Tuning a minibinder against RsfS

The target is the ribosomal silencing factor RsfS: MDSQKVIELAAKAADDLKAIDIQIIQIDKVSSIADWILITEGLSDVQVRSIINSIEDRLNKKANIIPLRKEGVNEGKWALLDYGDIIINVFQPNERKFYELESFWSNGTLYKYSN

The starting design is a 94-residue minibinder: SEEIDLEAVEEAEDDDTFFALQRKVLLIILKRINKGEMSKEELEKHIKKIKKLIKKRRKKSPHHPWIHMFELEVKFLIEQFKKVQKELEAAKNN

This is the structural model for those sequences.
Amino acid sequence: MDSQKVIELAAKAADDLKAIDIQIIQIDKVSSIADWILITEGLSDVQVRSIINSIEDRLNKKANIIPLRKEGVNEGKWALLDYGDIIINVFQPNERKFYELESFWSNGTLYKYSN
Amino acid sequence: SEEIDLEAVEEAEDDDTFFALQRKVLLIILKRINKGEMSKEELEKHIKKIKKLIKKRRKKSPHHPWIHMFELEVKFLIEQFKKVQKELEAAKNN
């Protein structure tokens, strides 16, 4: 399954759990690190963990993939899933604002997810 | 002009301060790379120090997601530098 279809599945899974301001940055034309970075927000540690679980389940069932690296899920302030071609970041609001991940990747193409 | 202050990053007492200052340094480096205002020697010096500081902070916070993301961002800075240098060389030859 190509990485564009995988990032769309991930965004839909996040949206199903009411993730806020889902942003997708395409970086495959500017970097070899990954094709896509997803950035979104959950209002609590419980919601952040739920969003991560939804993404993992959807990508496992529909794309038959598991993450290469998984960090920060237990604390639920900033959770990261690295699938190689796709990197998922789910923040609480304060951590999203503090880290400003979107501004670093401004050379990529930014898409705002809407259902 | 904006200054790269890796000494302030090294002196950061807590993780939030470290993250904020390190992020600022990476953004300044990226901006200078994109403007063609970064030499290879300068970049190598900065990257070496940044990697050392990340390694030191990892001992305190070994599984924090910012460590993984900074490592990826350092790789991107190197790639971006090479791309800009190729573009500058091509422009001189044409």

The site centers on a hydrophobic stretch of the target formed by W78, L80, F98, Y99, L101, F104 and W105. It is bordered by the charged R69, E71 and D82, and by a loop running from V30 to I33. The binder covers it with helices 2 and 4. All structures and changes in binding here come from prediction, not experiment. Each design adds mutations to the best one so far, the working design. Mutated residues always belong to the binder.

The first design is F76->Y + Q80->I. F76 rests against target S31, F104 and W105, while Q80 only grazes N107. The pair ranks better and becomes the working design. Y76 keeps those neighbors and adds target V30 and I33, and I80 settles against V30 and N107. Fuller coverage of the loop probably helps, though either mutation could be responsible.

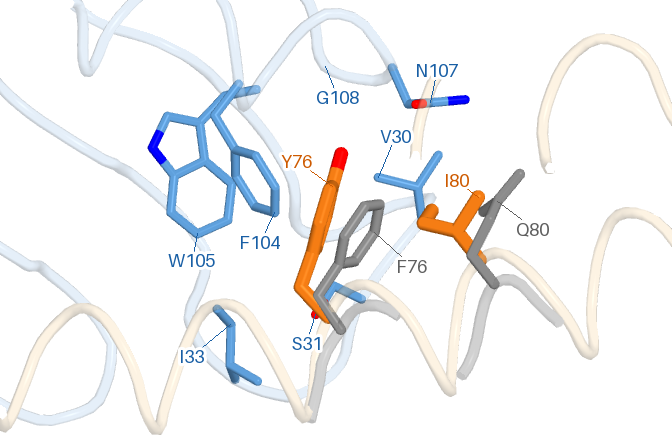
F76->Y + Q80->I near target V30, I33, F104 and N107, with old side chains gray, new ones orange and target residues blue. These views use one predicted model apiece and draw its polar contacts as dashes; the discussion ignores those that don't recur across predictions.

Next comes L27->K + E79->S. L27 touches target S103 and F104, and E79 hydrogen-bonds to S31 and S32. The ranking is about the same, so the working design stays. K27 forms a salt bridge with target E100 and a hydrogen bond to S103, while S79 holds only S31. The gains and losses may cancel.

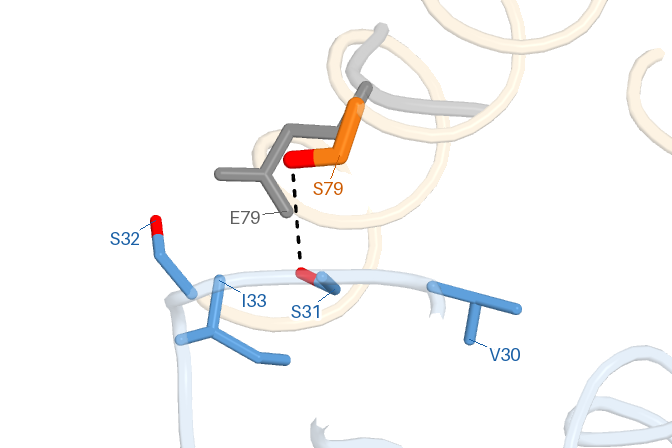
E79->S beside target S31 and S32.

D16->I changes an aspartate that just brushes target F98. It ranks worse. I16 does pack against F98, but across the interface Y76 loses target I33 and I80 loses V30, so the local gain may come with a less favorable seating.

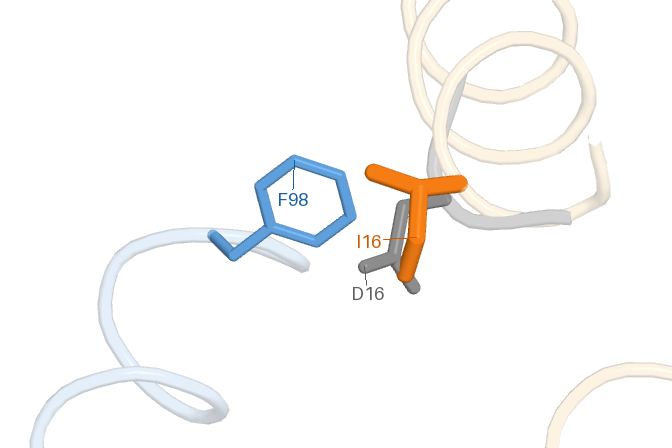
D16->I beside target F98.

E73->M replaces a glutamate lying against target F104 and W105. This is a far better predicted binder, and it becomes the working design. M73 touches the same aromatic rings. The likely difference is that a carboxylate pays heavily to shed water in these greasy surroundings, whereas flexible, nonpolar methionine suits them.

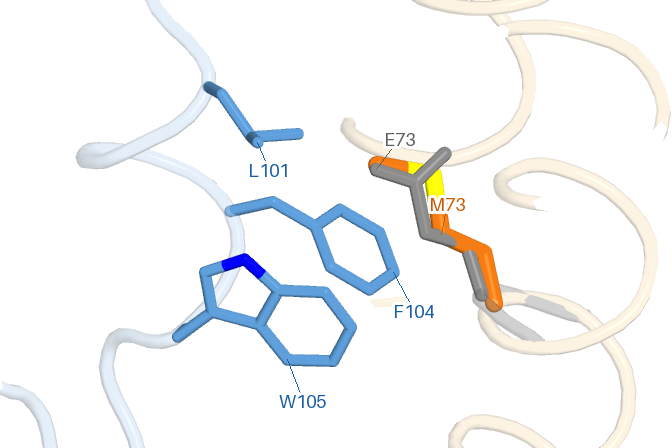
E73->M with target L101, F104 and W105.

In R23->L + N34->G + P65->I, the arginine hydrogen-bonds to target Y99, E100 and S103, the asparagine bonds to N107, and the proline nestles against E71, G72, W78 and L80. The design ranks far lower. L23 offers only packing, on target Y99 and F104, G34 has no lasting contact, and I65 trades G72 for A79. Binder W66 also leaves target W78 and Y99. Lost hydrogen bonds and disturbed packing could both contribute.

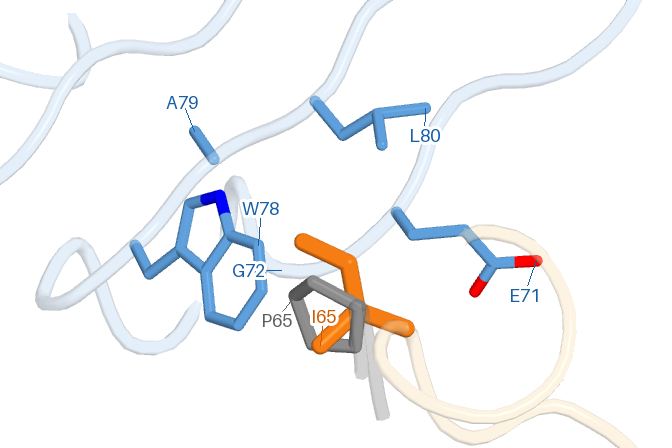
P65->I among target E71, G72, W78, A79 and L80.

P62->L + M73->R alters a loop proline that skims target R69 and the methionine on F104 and W105. It underperforms badly in silico. No reliable bound arrangement emerges, so there are no new contacts to read. Putting a charge back against the aromatics is a plausible cause, although losing the proline may also matter.

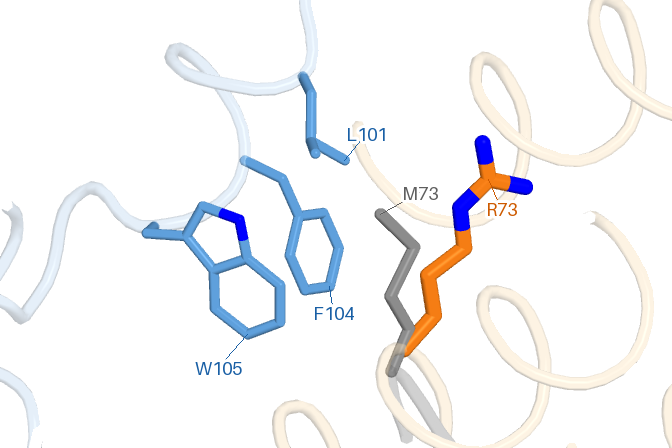
M73->R, laid onto the earlier design's pose, with target L101, F104 and W105.

R23->T + H68->Y changes the arginine bonded to target Y99, E100 and S103, plus a histidine that bonds to R69 and D82 and touches L80. It ranks about level and is not kept. T23 hardly reaches target Y99, while Y68 lies on R69, L80 and D82 and still bonds to D82. The arginine's hydrogen bonds seem dispensable, at least in this pairing.

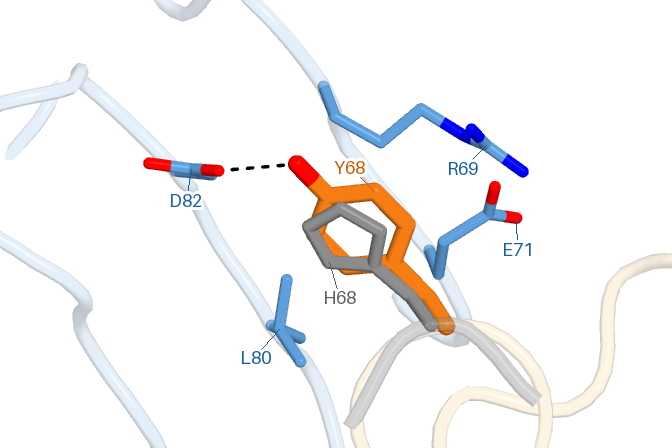
H68->Y with target R69, L80 and D82.

In P65->M + W66->V + I80->Y, the proline sits on target E71, G72, W78 and L80, the tryptophan on W78 and Y99, and the isoleucine on V30 and N107. The result is a much poorer predicted binder. M65 gains a backbone hydrogen bond to target E71 but loses G72 and L80, V66 loses Y99, and Y80 keeps the same partners. Thinner packing around target W78 may be the cost.

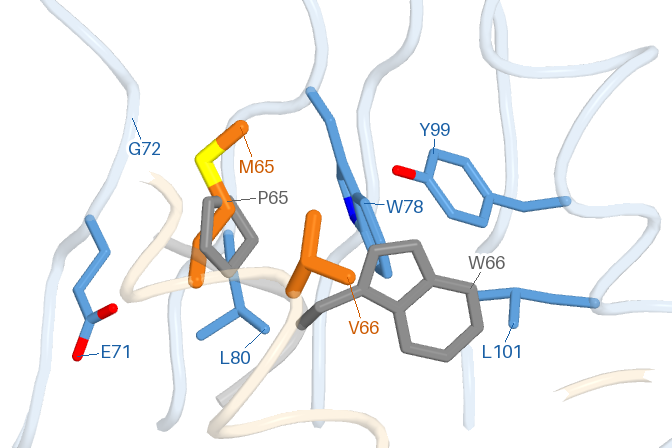
P65->M + W66->V near target E71, W78, L80 and Y99.

E79->D shortens the acid that hydrogen-bonds to target S31 and S32. The ranking is essentially unchanged, and E79 stays. D79 still bonds to both serines and the S32 backbone, suggesting that either length serves.

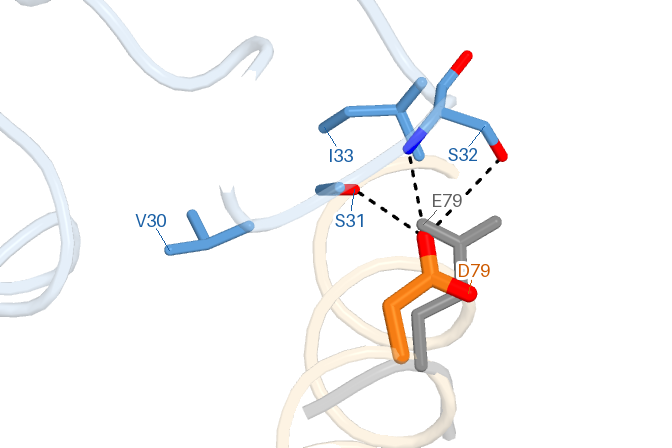
E79->D beside target S31 and S32.

R23->L + L26->D + Y76->L replaces the arginine at target Y99, E100 and S103, a leucine at the fringe of F104, and the tyrosine on S31, I33, F104 and W105. It ranks far worse. L23 merely rests on target Y99, D26 presses against F104, and L76 loses S31. A charge against phenylalanine and a smaller residue at 76 are both plausible liabilities.

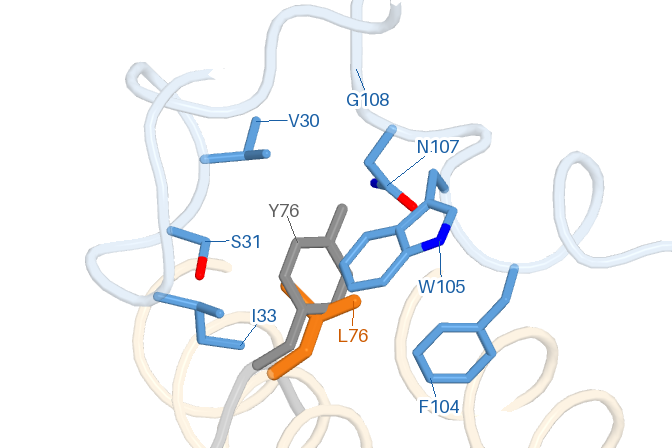
Y76->L with target S31, I33, F104 and W105.

L72->F + M73->F changes neighbors on helix 4, the leucine touching target I33 and I87 and the methionine touching F104 and W105. This design ranks much lower. Both rings keep those partners and F72 adds target D82, but binder L30 and Y76 lose F104. The rigid rings may crowd the core of the interface.

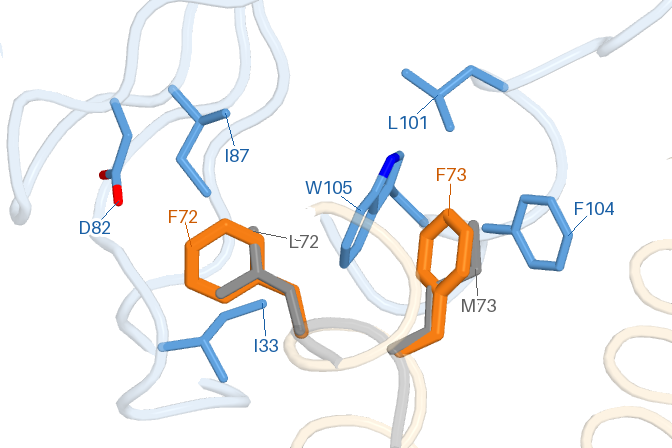
L72->F + M73->F with target I33, D82, I87, F104 and W105.

A20->L enlarges an alanine facing target F98. It performs about the same in silico and is set aside. L20 still touches only F98, so the extra bulk apparently finds little to do.

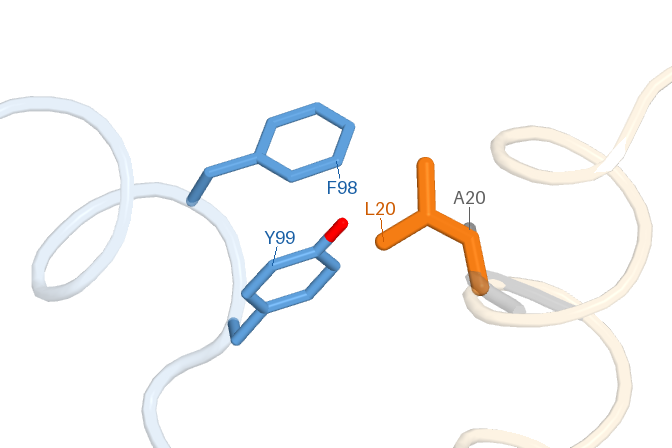
A20->L beside target F98 and Y99.

L72->F now appears alone, replacing the leucine on target I33 and I87. It is a poorer predicted binder. F72 has the same partners, so the contacts offer little explanation, though shape may matter. The milder drop suggests that M73->F added its own penalty in the earlier pair.

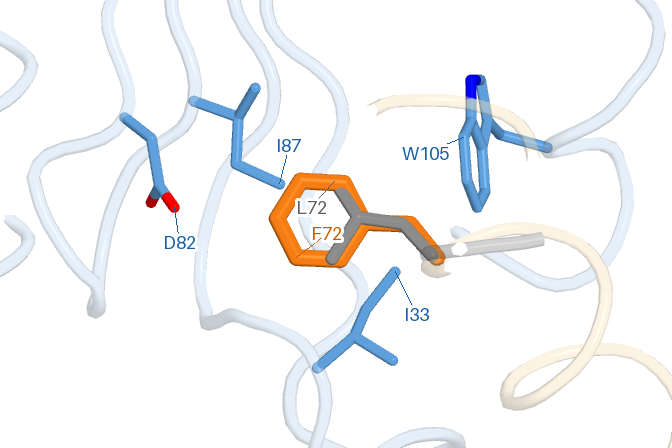
L72->F with target I33, D82 and I87.

S61->V + W66->M + E79->D changes a loop serine with no persistent target contact, the tryptophan on target W78 and Y99, and the acid at S31 and S32. It outperforms the working design in silico and takes its place. V61 stays clear of the target, while M66 and D79 keep their predecessors' partners. Elsewhere, binder H64 gains target W78, F19 gains Y99 and D16 gains F98. Since E79->D alone changed little, the benefit may come from the other mutations, perhaps with methionine letting its neighbors settle closer.

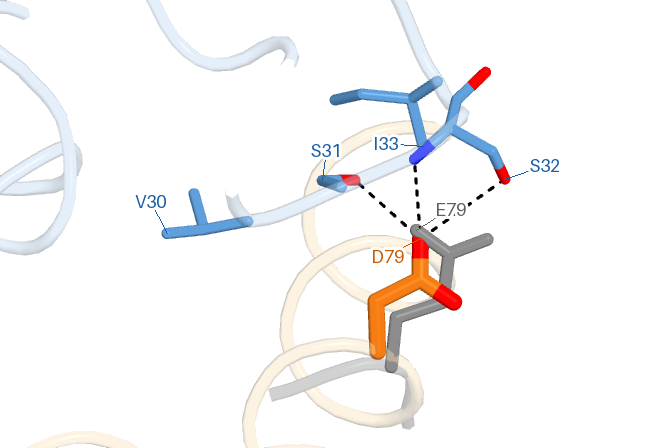
E79->D against target V30, S31, S32 and I33.

P65->R + M69->V swaps the proline on target E71, G72, W78 and L80 and a methionine spanning W78, L101 and W105. It ranks lower. R65 retains the proline's partners and adds a salt bridge to target E75, but V69 falls short of W105 and binder H64 loses Y99. The new charge pair seems not to repay the lost packing.

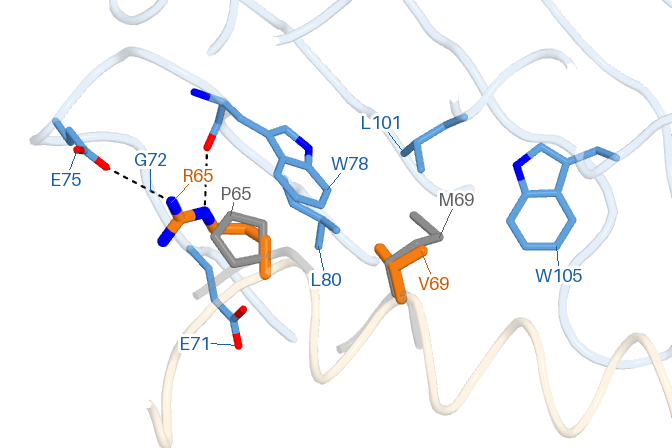
P65->R + M69->V with target E75, W78, L101 and W105.

In M66->F + Y76->Q + D79->S, the methionine touches target W78 and Y99, the tyrosine reaches I27, S31, I33, F104, W105 and N107, and the aspartate bonds to S31 and S32. The design ranks far worse. F66 keeps only target W78, Q76 keeps only S31 and F104, and S79 disengages. Giving up the tyrosine's broad coverage is probably part of the reason.

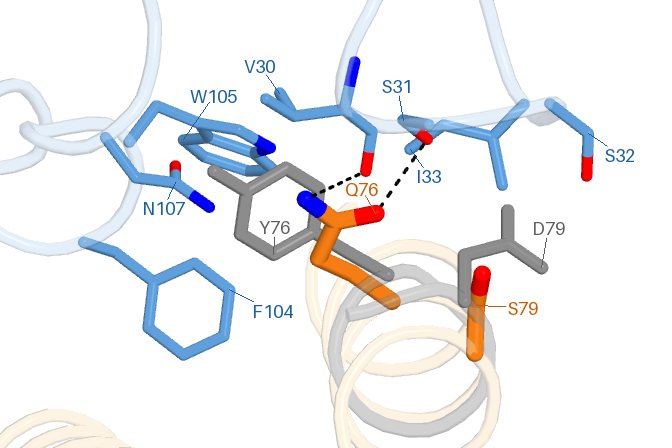
Y76->Q + D79->S with target S31, S32, F104 and W105.

L26->I + L30->Q + Y76->S alters two leucines on target F104 and the tyrosine bridging F104, W105 and the S31 loop. It underperforms in silico. I26 and Q30 stay on F104, with Q30 bonding to its backbone. S76 bonds to target S31 and touches both aromatics, but loses I27, I33 and N107. Binder I80 also loses its packing. New hydrogen bonds appear not to replace the missing bulk.

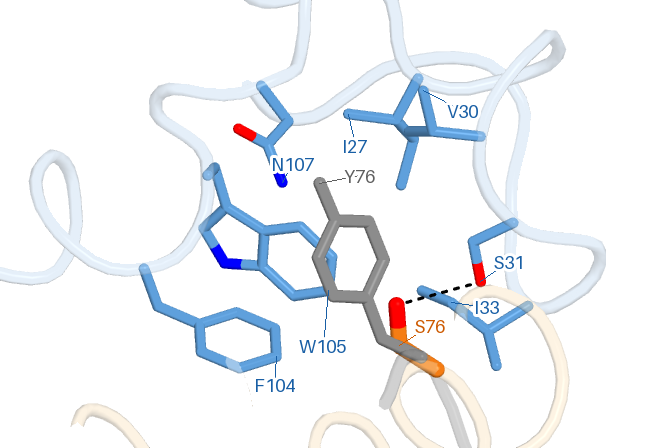
Y76->S among target I27, S31, I33, F104 and W105.

H64->N + D79->M changes a histidine that lies on target W78 and bonds to Y99, along with the aspartate bonded to S31 and S32. It is a far poorer predicted binder. N64 only grazes target E71, and M79 lies along S31, S32 and I33 without hydrogen bonds. Either lost anchor could explain the fall.

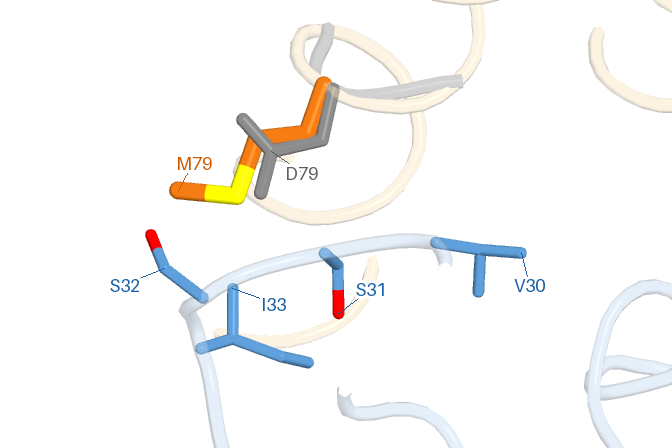
D79->M beside target S31, S32 and I33.

P65->A + D79->K replaces the proline on target E71, G72, W78 and L80 and the aspartate at S31 and S32. It ranks worse. A65 keeps only target W78 and L80, and binder H64 slips off W78 and Y99. K79 bonds to target S32, but not to its backbone or to S31. Both ends of the helix's contact surface seem to fit less well.

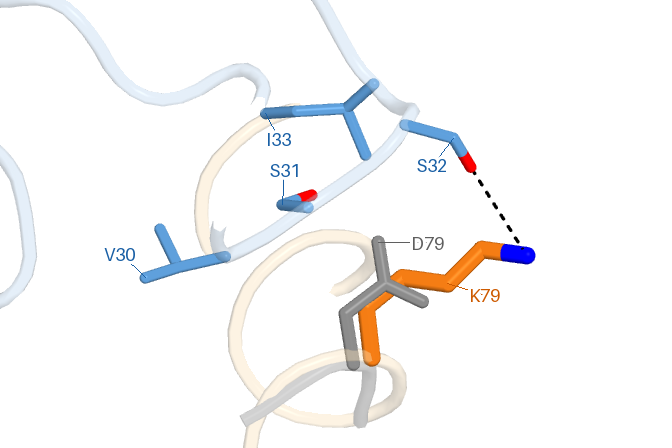
D79->K beside target S31, S32 and I33.

The best design overall carries S61->V + W66->M + E73->M + F76->Y + E79->D + Q80->I. It ranks far higher than the start, and its interface is predicted with confidence.

Its sequence is: SEEIDLEAVEEAEDDDTFFALQRKVLLIILKRINKGEMSKEELEKHIKKIKKLIKKRRKKVPHHPMIHMFELMVKYLIDIFKKVQKELEAAKNN

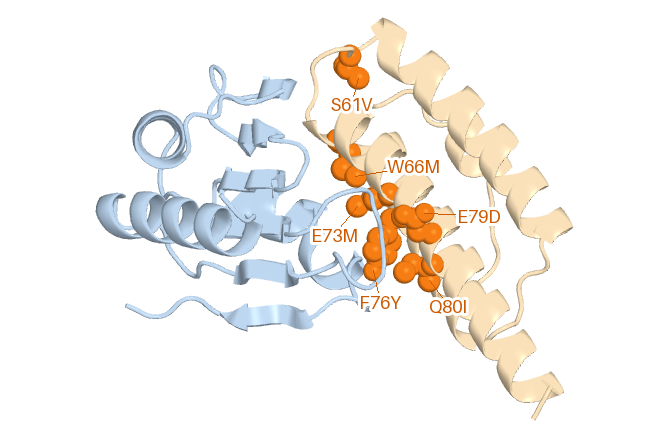
The final complex, with the target pale blue, the binder pale orange and side chains that differ from the start as orange spheres.

The predictions favor, most clearly, a flexible nonpolar side chain at binder position 73 against target F104 and W105. Methionine far outranks glutamate there, and designs containing arginine or phenylalanine fare poorly. Around it, the best design keeps leucines at 26, 27, 30 and 77 on target F104 and a long methionine at 69 reaching W105. Leucine is preferred to phenylalanine at 72.

Toward the target's S31 loop, the favored pattern is a broad tyrosine at 76, isoleucine at 80 and an acid of either length at 79 to accept hydrogen bonds from the serines. Toward target W78 and Y99, it is histidine at 64, a compact proline at 65 and methionine at 66. Most of these preferences come from combined mutations, so they are less certain individually. The predictions argue against placing charge on the aromatic patch, crowding the center with rings, shrinking position 76 or trading packing for polar contacts. Adding hydrophobic bulk at 16 or 20, opposite target F98, brings no predicted benefit.